# Designing a minibinder for an Actinomycetes Nudix hydrolase domain

The target is a Nudix hydrolase domain-containing protein from Actinomycetes.

Target sequence: MGDDVTVGGDVRVGDDVTVVGAKGAKGAKRPAVSCVFVCHDGAGRVLLARRSAGARDEPGTWDCGAGALEFGESFERAVAREVYEEYGVRPLDIERIGVRNVLRGDPVDSHWVAVVFAVRVERDEVTIGEPHKFDALDWFAPHALPVPLHSQCGATLELFGMGARGRWPGRRQG

Starting binder: MATEPMTPEQQRSYIRYARRQTARARRRGDGELARRIARAIELLERSDGAEARRLFNEFQDLVDPDYR

In silico complex, binder last:
């Protein structure tokens, strides 16, 4: 399939669309959508995972989970799938808590629209589901977050309510 | 770049993940990506330790996009 579509139809537009997202992806000129999830126990702790030496970037940093939204997939299905793949559990509750427009690189070479979710899971059932990407998993209170955090993790946790004050606002804690 | 040999558990986990990415590419109609990932899986299945780590590093951008 070497025949060119006219310039007005952009040669290999379909190929460009299928090469979407991550830093270094050749031809990716469109934002991609990811689902970012803050798993929590409903009692003031969040689940973070430490990126392994095999992580694409920022190894050794603690982060929330995330995965690309697949074509035809609802947010709820995407979050449930990724939480299961990464942590071996099914969500008890899923709440959309915000959206971040994430540009990385100089010049920009990675652009994700990150839809962010709070996901309640059973504390005792989590496991490391992807040991090639993560080498530790643990629960943290807002005043005892691990260091270092992934560069995007702080902004994600602020949406969950872990602002600079270190508190963990419950939905009805004034 | 990671240089430590992959453990069998890490290798199995990565191959399982790569298989999911192959299926995903097929659902999107990207047969070429699916074929490239499938070839990477074949190489990984015949490798171990340090060779598996080298292949992981070689194919990481193909198989595992960064979502952040």
């Amino acid at each position: 399939m070497g025949d060119d579509v006219t310039v007005g139809g952009d040669v290999r537009v379909g190929d460009d669309v299928t090469v979407v997202g991550a830093k270094g992806a050749k031809g990716a000129k469109r934002p991609a959508v990811s689902c970012v999830f803050v798993c929590h126990d409903g009692a003031g702790r969040v689940l973070l995972a430490r990126r392994s030496a095999g992580a694409r970037d920022e190894p050794g940093t603690w982060d929330c989970g995330a995965g690309a939204l697949e074509f035809g997939e609802s947010f709820e299905r995407a979050v449930a799938r990724e939480v299961y793949e990464e942590y071996g559990v099914r969500p008890l509750d899923i709440e959309r808590i915000g959206v971040r427009n994430v540009l990385r690189g100089d010049p920009v070479d990675s652009h994700w629209v990150a839809v962010v979710f709070a996901v309640r899971v059973e504390r005792d059932e989590v496991t490391i589901g992807e040991p090639h990407k993560f080498d530790a998993l643990d629960w943290f209170a807002p005043h005892a977050l691990p260091v270092p955090l992934h560069s995007q993790c702080g902004a994600t946790l602020e949406l969950f309510g872990m602002g600079a004050r270190g508190r963990w606002p419950g939905r009805r804690q004034g | 770049m990671a240089t430590e040999p992959m453990t069998p558990e890490q290798q199995r986990s990565y191959i399982r993940y790569a298989r999911r990415q192959t299926a995903r590419a097929r659902r999107r109609g990207d047969g070429e990506l699916a074929r490239r990932i499938a070839r990477a899986i074949e190489l990984l299945e015949r490798s171990d330790g340090a060779e598996a780590r080298r292949l992981f590093n070689e194919f990481q951008d193909l198989v595992d996009p960064d979502y952040r």

Every structure and binding outcome described here is a computer prediction, not a measurement.

## Helix 1 and the binder's tail

The first design makes the substitution Y14→W in the binder's helix 1, where tyrosine rests against the target's H132. Predicted affinity is essentially unchanged, so the starting binder remains the baseline, the best design so far. Tryptophan meets the same histidine, suggesting that either aromatic ring can do this job.

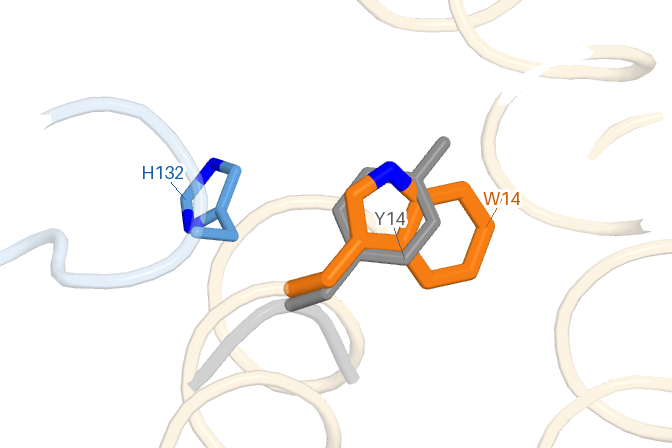
Y14→W beside H132, with the old side chain in gray, the new one in orange and target residues in blue. In every panel, a dashed line is a polar contact in that particular model; only those that persist from model to model count as bonds in the text.

Next comes R24→K/R27→D/R68→Q. The two helix 1 arginines form salt bridges with the target's E70, while R68, at the tail's tip, touches target V36 and A66 and pairs with D63. Predicted affinity is higher, and this becomes the baseline. In a shifted pose, K24 keeps the E70 bridge and D27 has no lasting contact. Q68 hydrogen-bonds to target S110 and, through its backbone, to R51, R56 and D57. A neutral tip may suit these arginine-rich surroundings, though no substitution is tested alone.

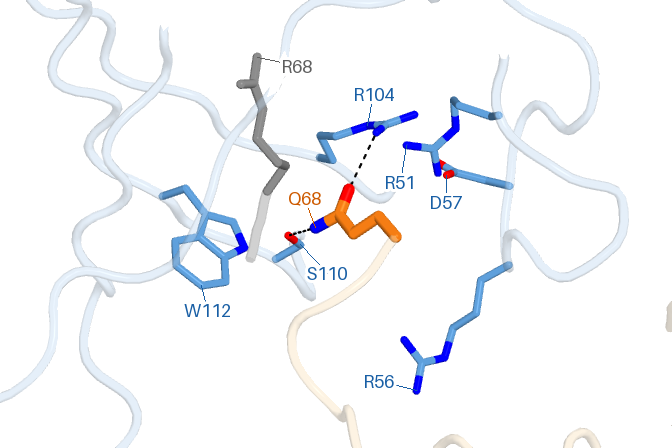
R68→Q near target R51, R56, D57, R104, S110 and W112, with the old binder overlaid on the new pose.

K24→R/F56→Y/Q68→R restores two arginines and alters helix 3, where F56 lies against the target's G54. K24 pairs with target E70, and Q68 makes the hydrogen bonds just described. The combination is computed to be unfavorable. R24 switches its bridge to target E85, and Y56 hydrogen-bonds to the G54 backbone. R68 regains D63 but sits near the positive R51, a possible source of repulsion.

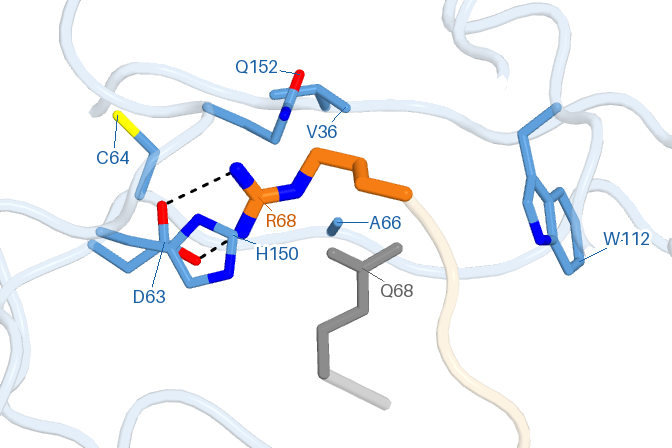
Q68→R among target V36, D63, A66 and W112, with the old binder overlaid on the new pose.

E4→D/Q68→E shortens a binder residue touching the target's A53 and puts a negative charge on the hydrogen-bonding tip. Predicted affinity is lower. D4 hardly reaches A53, while E68 gains a salt bridge with target R104 but lies near the acidic D57. With both charges nearby, this site may be easier for a neutral side chain to satisfy.

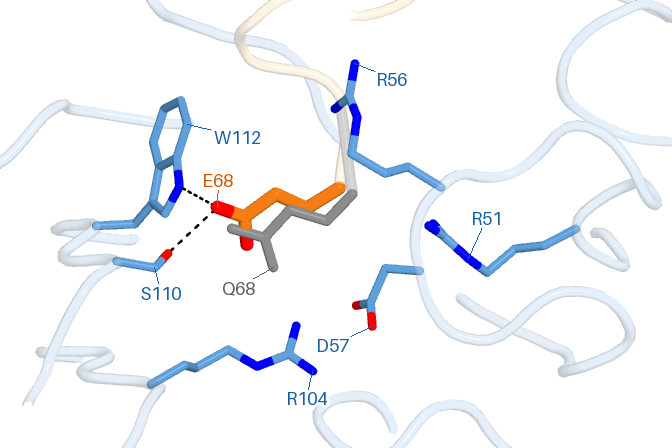
Q68→E near target R51, R56, D57, R104, S110 and W112.

## Around the target's H132

In A2→V/Y14→N/R20→E, the original residues touch the target's A53, lean on H132, and bridge to E85 and E130, respectively. Predicted affinity is far lower, and no reliable binding arrangement emerges. Placing glutamate opposite two target glutamates is a plausible cause, although the lost aromatic ring could also matter.

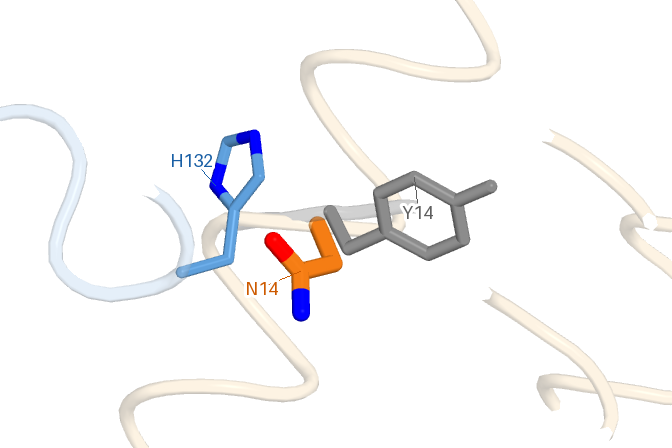
Y14→N beside target H132, with the variant overlaid on the earlier design's pose.

E4→M/Y14→L puts hydrophobic side chains in place of residues contacting the target's A53 and H132. This pair is computed to be strongly unfavorable, again leaving the binder's position uncertain. Leucine may be a poor stand-in for a flat ring against histidine, but methionine's share of the loss is unknown.

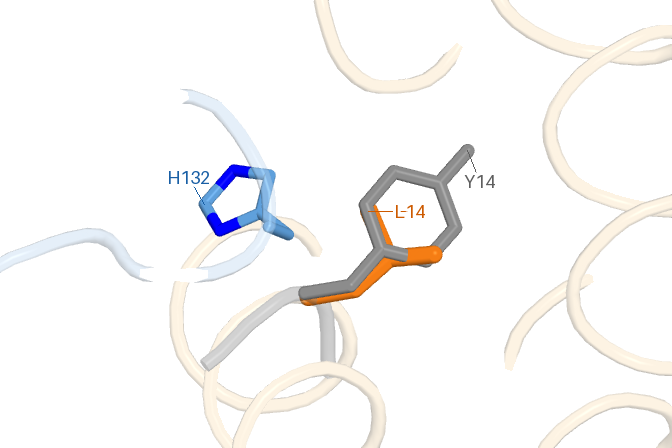
Y14→L beside target H132.

Y17→T/F56→Y changes a helix 1 tyrosine lying against the target's H132 and K133, along with the phenylalanine at G54. Predicted affinity rises, and both substitutions enter the baseline. The pose adjusts, with T17 still touching H132 and now hydrogen-bonding to target E130, while Y56 stays against G54. Threonine's short reach and hydroxyl may fit this loop better, though the gain belongs to the pair.

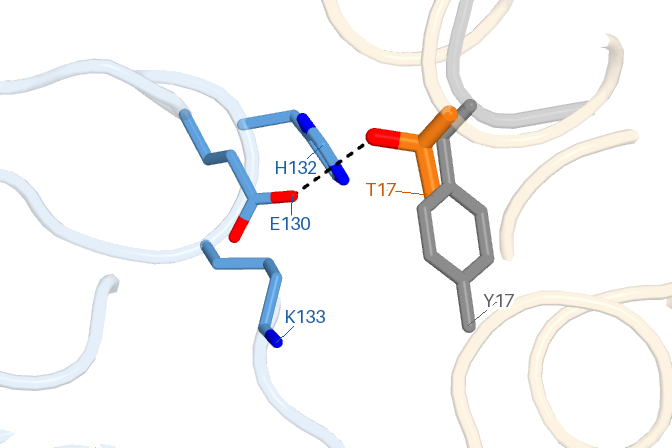
Y17→T near target E130, H132 and K133.

## Contacts at both ends of the binder

E9→A/Y67→Q trims a helix 1 residue touching the target's P131 and replaces a tail tyrosine. That tyrosine lies across target A66, G67, A68 and W112, its backbone hydrogen-bonded to S34. The result is lower predicted affinity. A9 only grazes P131, and Q67 loses A66 and the S34 bond. Both new side chains probably cover their patches less fully.

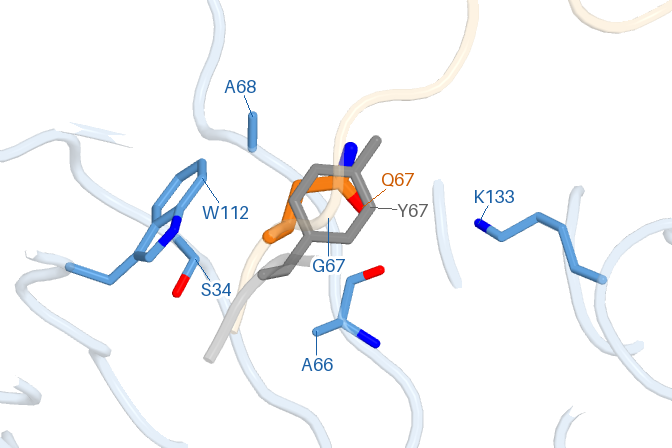
Y67→Q near target S34, A66, G67, A68, W112 and K133.

The next design is R16→S/R20→K/L62→R. R16 brushes the target's G129, R20 touches E85 and bridges to E130, and L62 has no persistent target contact. The set is computed to be unfavorable. Neither S16 nor R62 engages the target steadily, and K20 bridges to E85 instead of E130. Arginine's longer, forked side chain may be better at spanning the two glutamates.

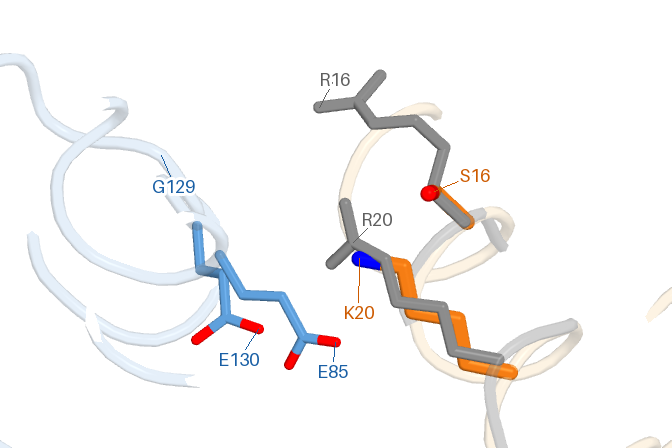
R20→K and R16→S near target E85, G129 and E130.

S13→D/Y14→V/D66→P alters two binder residues on the target's H132, with S13 hydrogen-bonding to it and also touching P131. In the tail, D66 sits against target D57 and makes a backbone hydrogen bond to W112. Predicted affinity drops sharply. D13 and V14 still contact H132, but P66 makes only glancing contacts and loses the W112 bond. Proline may distort the tail, and D13 brings negative charge up against target E130.

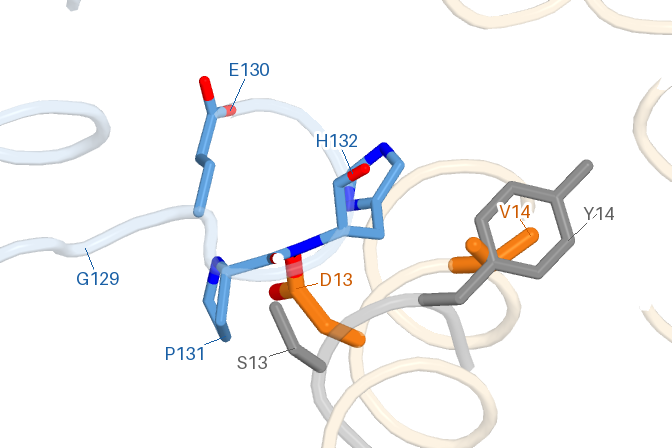
S13→D and Y14→V near target G129, E130, P131 and H132.

## Helix 1 and the target's glutamates

D27→K reverses the charge of a helix 1 residue that has no stable contact with the target. The substitution is computed to be favorable and joins the baseline. K27 has no stable contact either, although the binder's Q60 gains a hydrogen bond to the target's G54 backbone. Local contacts don't explain the gain; longer-range attraction to acidic residues such as E70 is one possibility.

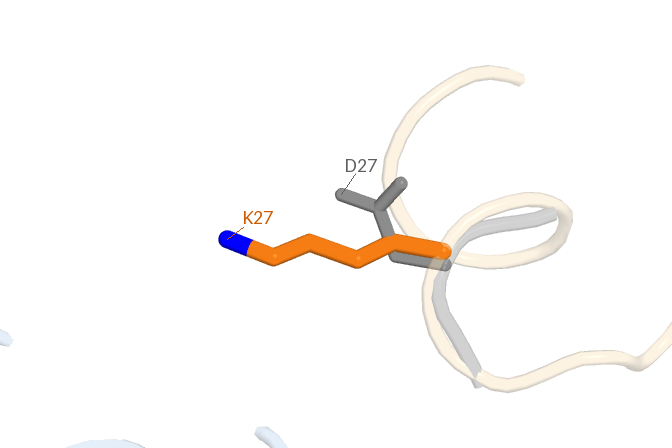
D27→K, with no target residue close enough to be drawn.

R16→T/K24→M removes two positive charges. In this baseline, R16 hydrogen-bonds to the target's G129 backbone, and K24 touches E70 and R81 while bridging to E85. Predicted affinity is much lower. T16 loses its contact, M24 keeps the packing without the bridge, and the binder's Y56 and Q60 lose contacts too. Nonpolar packing apparently cannot make up for these polar interactions.

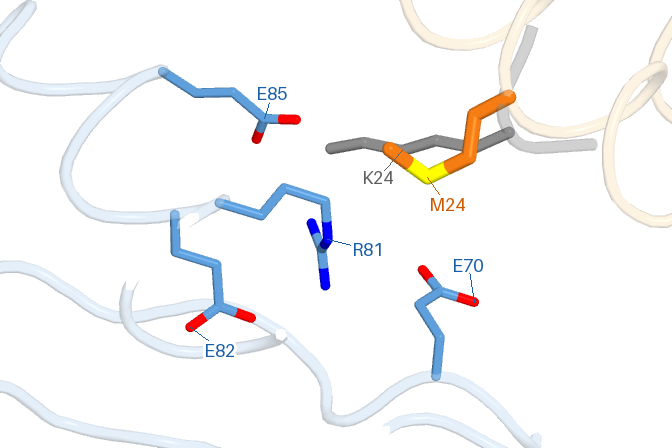
K24→M near target E70, R81, E82 and E85.

With A2→G/R20→E/D64→S, the binder changes a residue skimming the target's A53 and G54, the arginine at E85 and E130, and a tail aspartate that hydrogen-bonds to H132 and bridges to K133. The design is computed to be highly unfavorable, with no dependable pose. Charge repulsion at position 20 is again a suspect, alongside the loss of D64's charge.

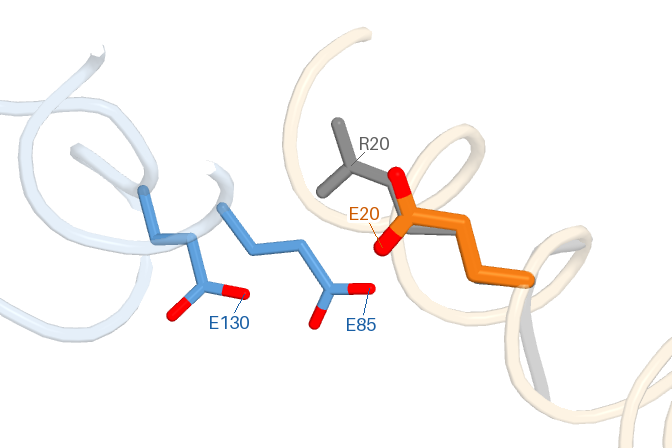
R20→E near target E85 and E130, with the variant overlaid on the earlier design's pose.

R16→Q/R20→K/D64→E makes chemically milder swaps at the residues holding the target's G129, E130 and K133, respectively. Predicted affinity falls steeply. Q16 loses G129, and K20 again trades its E130 bridge for E85. E64 keeps H132 and K133 but approaches the negative E130. Side-chain length and shape seem to matter here as well as charge.

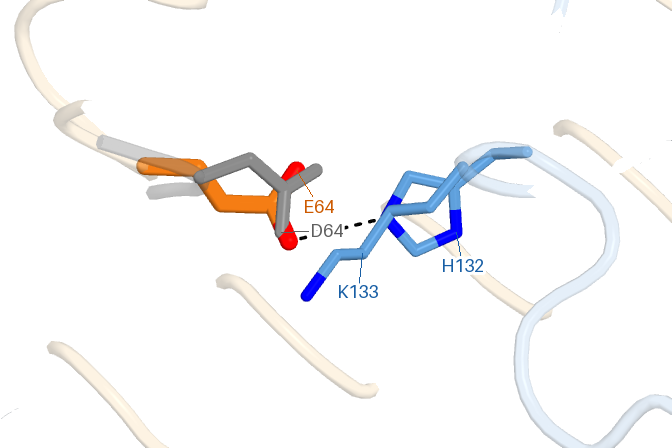
D64→E beside target H132 and K133.

## The tail beside the target's D57 and W112

D66→G removes the binder side chain that sits against the target's like-charged D57, at the position whose backbone bonds to W112. This single substitution is computed to be very unfavorable. The pose moves and the W112 bond disappears, as do the bonds from binder D64 to H132 and from Y67 to S34. Aspartate may hold the tail in a shape that flexible glycine cannot maintain.

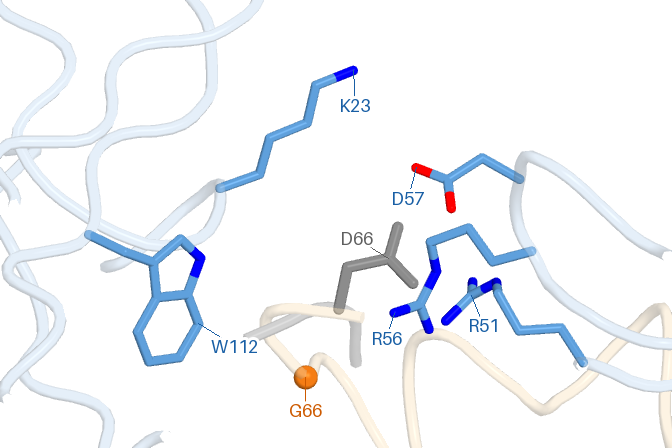
D66→G near target K23, R51, R56, D57 and W112.

D66→Q offers a longer, neutral side chain at the same spot by target D57 and W112. Predicted affinity is lower. In an altered pose, Q66 touches target G21, A68 and W112 without the backbone bond, and the binder's T17 loses E130 and H132. Since glutamine also falls short, flexibility alone is unlikely to be the explanation; aspartate's own shape or charge probably helps position the tail.

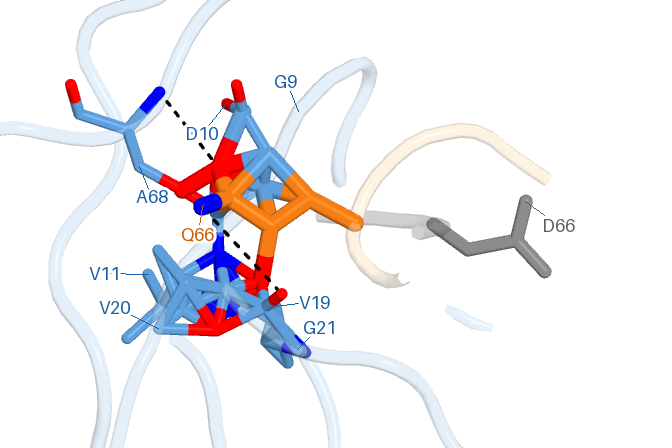
D66→Q near target residues including V19, V20, G21 and A68, with the old binder overlaid on the new pose.

R20→L/R28→A/D66→N neutralizes the arginine bridging to the target's E130, another bridging to E70, and the aspartate beside D57. Predicted affinity is far lower, and the binder has no trustworthy placement. Losing both arginines' salt bridges could account for this, so asparagine's own effect remains unknown.

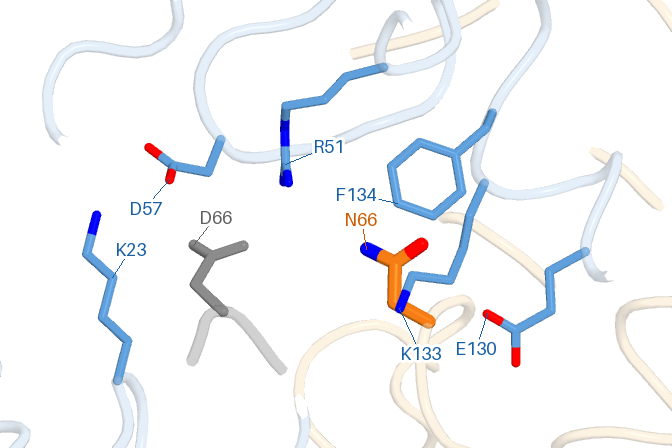
D66→N near target K23, R51, D57, E130, K133 and F134, with the variant overlaid on the earlier design's pose.

## What this target wants from a binder

The best design overall carries Y17→T/R24→K/R27→K/F56→Y/R68→Q relative to the start. Its predicted affinity is much higher, and its interface is modelled with confidence.

Final binder: MATEPMTPEQQRSYIRTARRQTAKARKRGDGELARRIARAIELLERSDGAEARRLYNEFQDLVDPDYQ

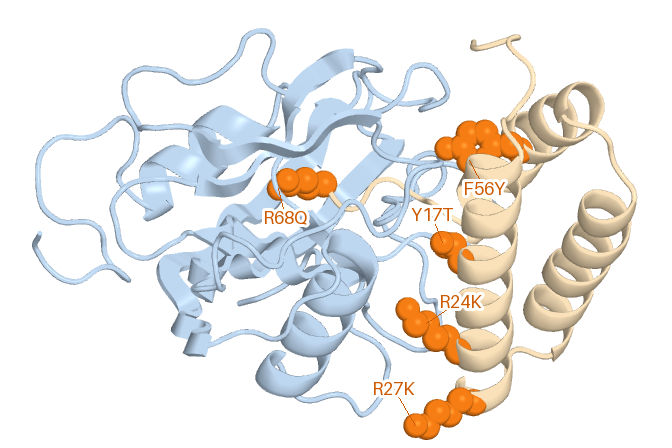
The final complex, with the target in pale blue, the binder in pale orange and side chains that differ from the start as orange spheres.

The predictions favor a helix 1 that surrounds the target's H132 with small hydroxyl-bearing residues at 13 and 17 and an aromatic ring at 14. They also favor positive side chains along that helix: R16 at the target's G129 backbone, R20 at E130, K24 at E85, R28 at E70, and lysine over aspartate at 27.

In the binder's helix 3, Y56 covers target G54 and H132, while Q60 and D61 hold target R56. For the tail, the predictions favor a short acid at 64 facing target K133, aspartate at 66, an aromatic at 67 against W112, and neutral glutamine at 68, which ends up beside target V36, V102 and Q152.

The changes to avoid are replacing the binder's R20 or D66, stripping positive charge from helix 1, removing the ring at 14, and charging the tail's tip. Most of these preferences come from grouped substitutions; the evidence is most direct at positions 27 and 66, where single changes move predicted affinity.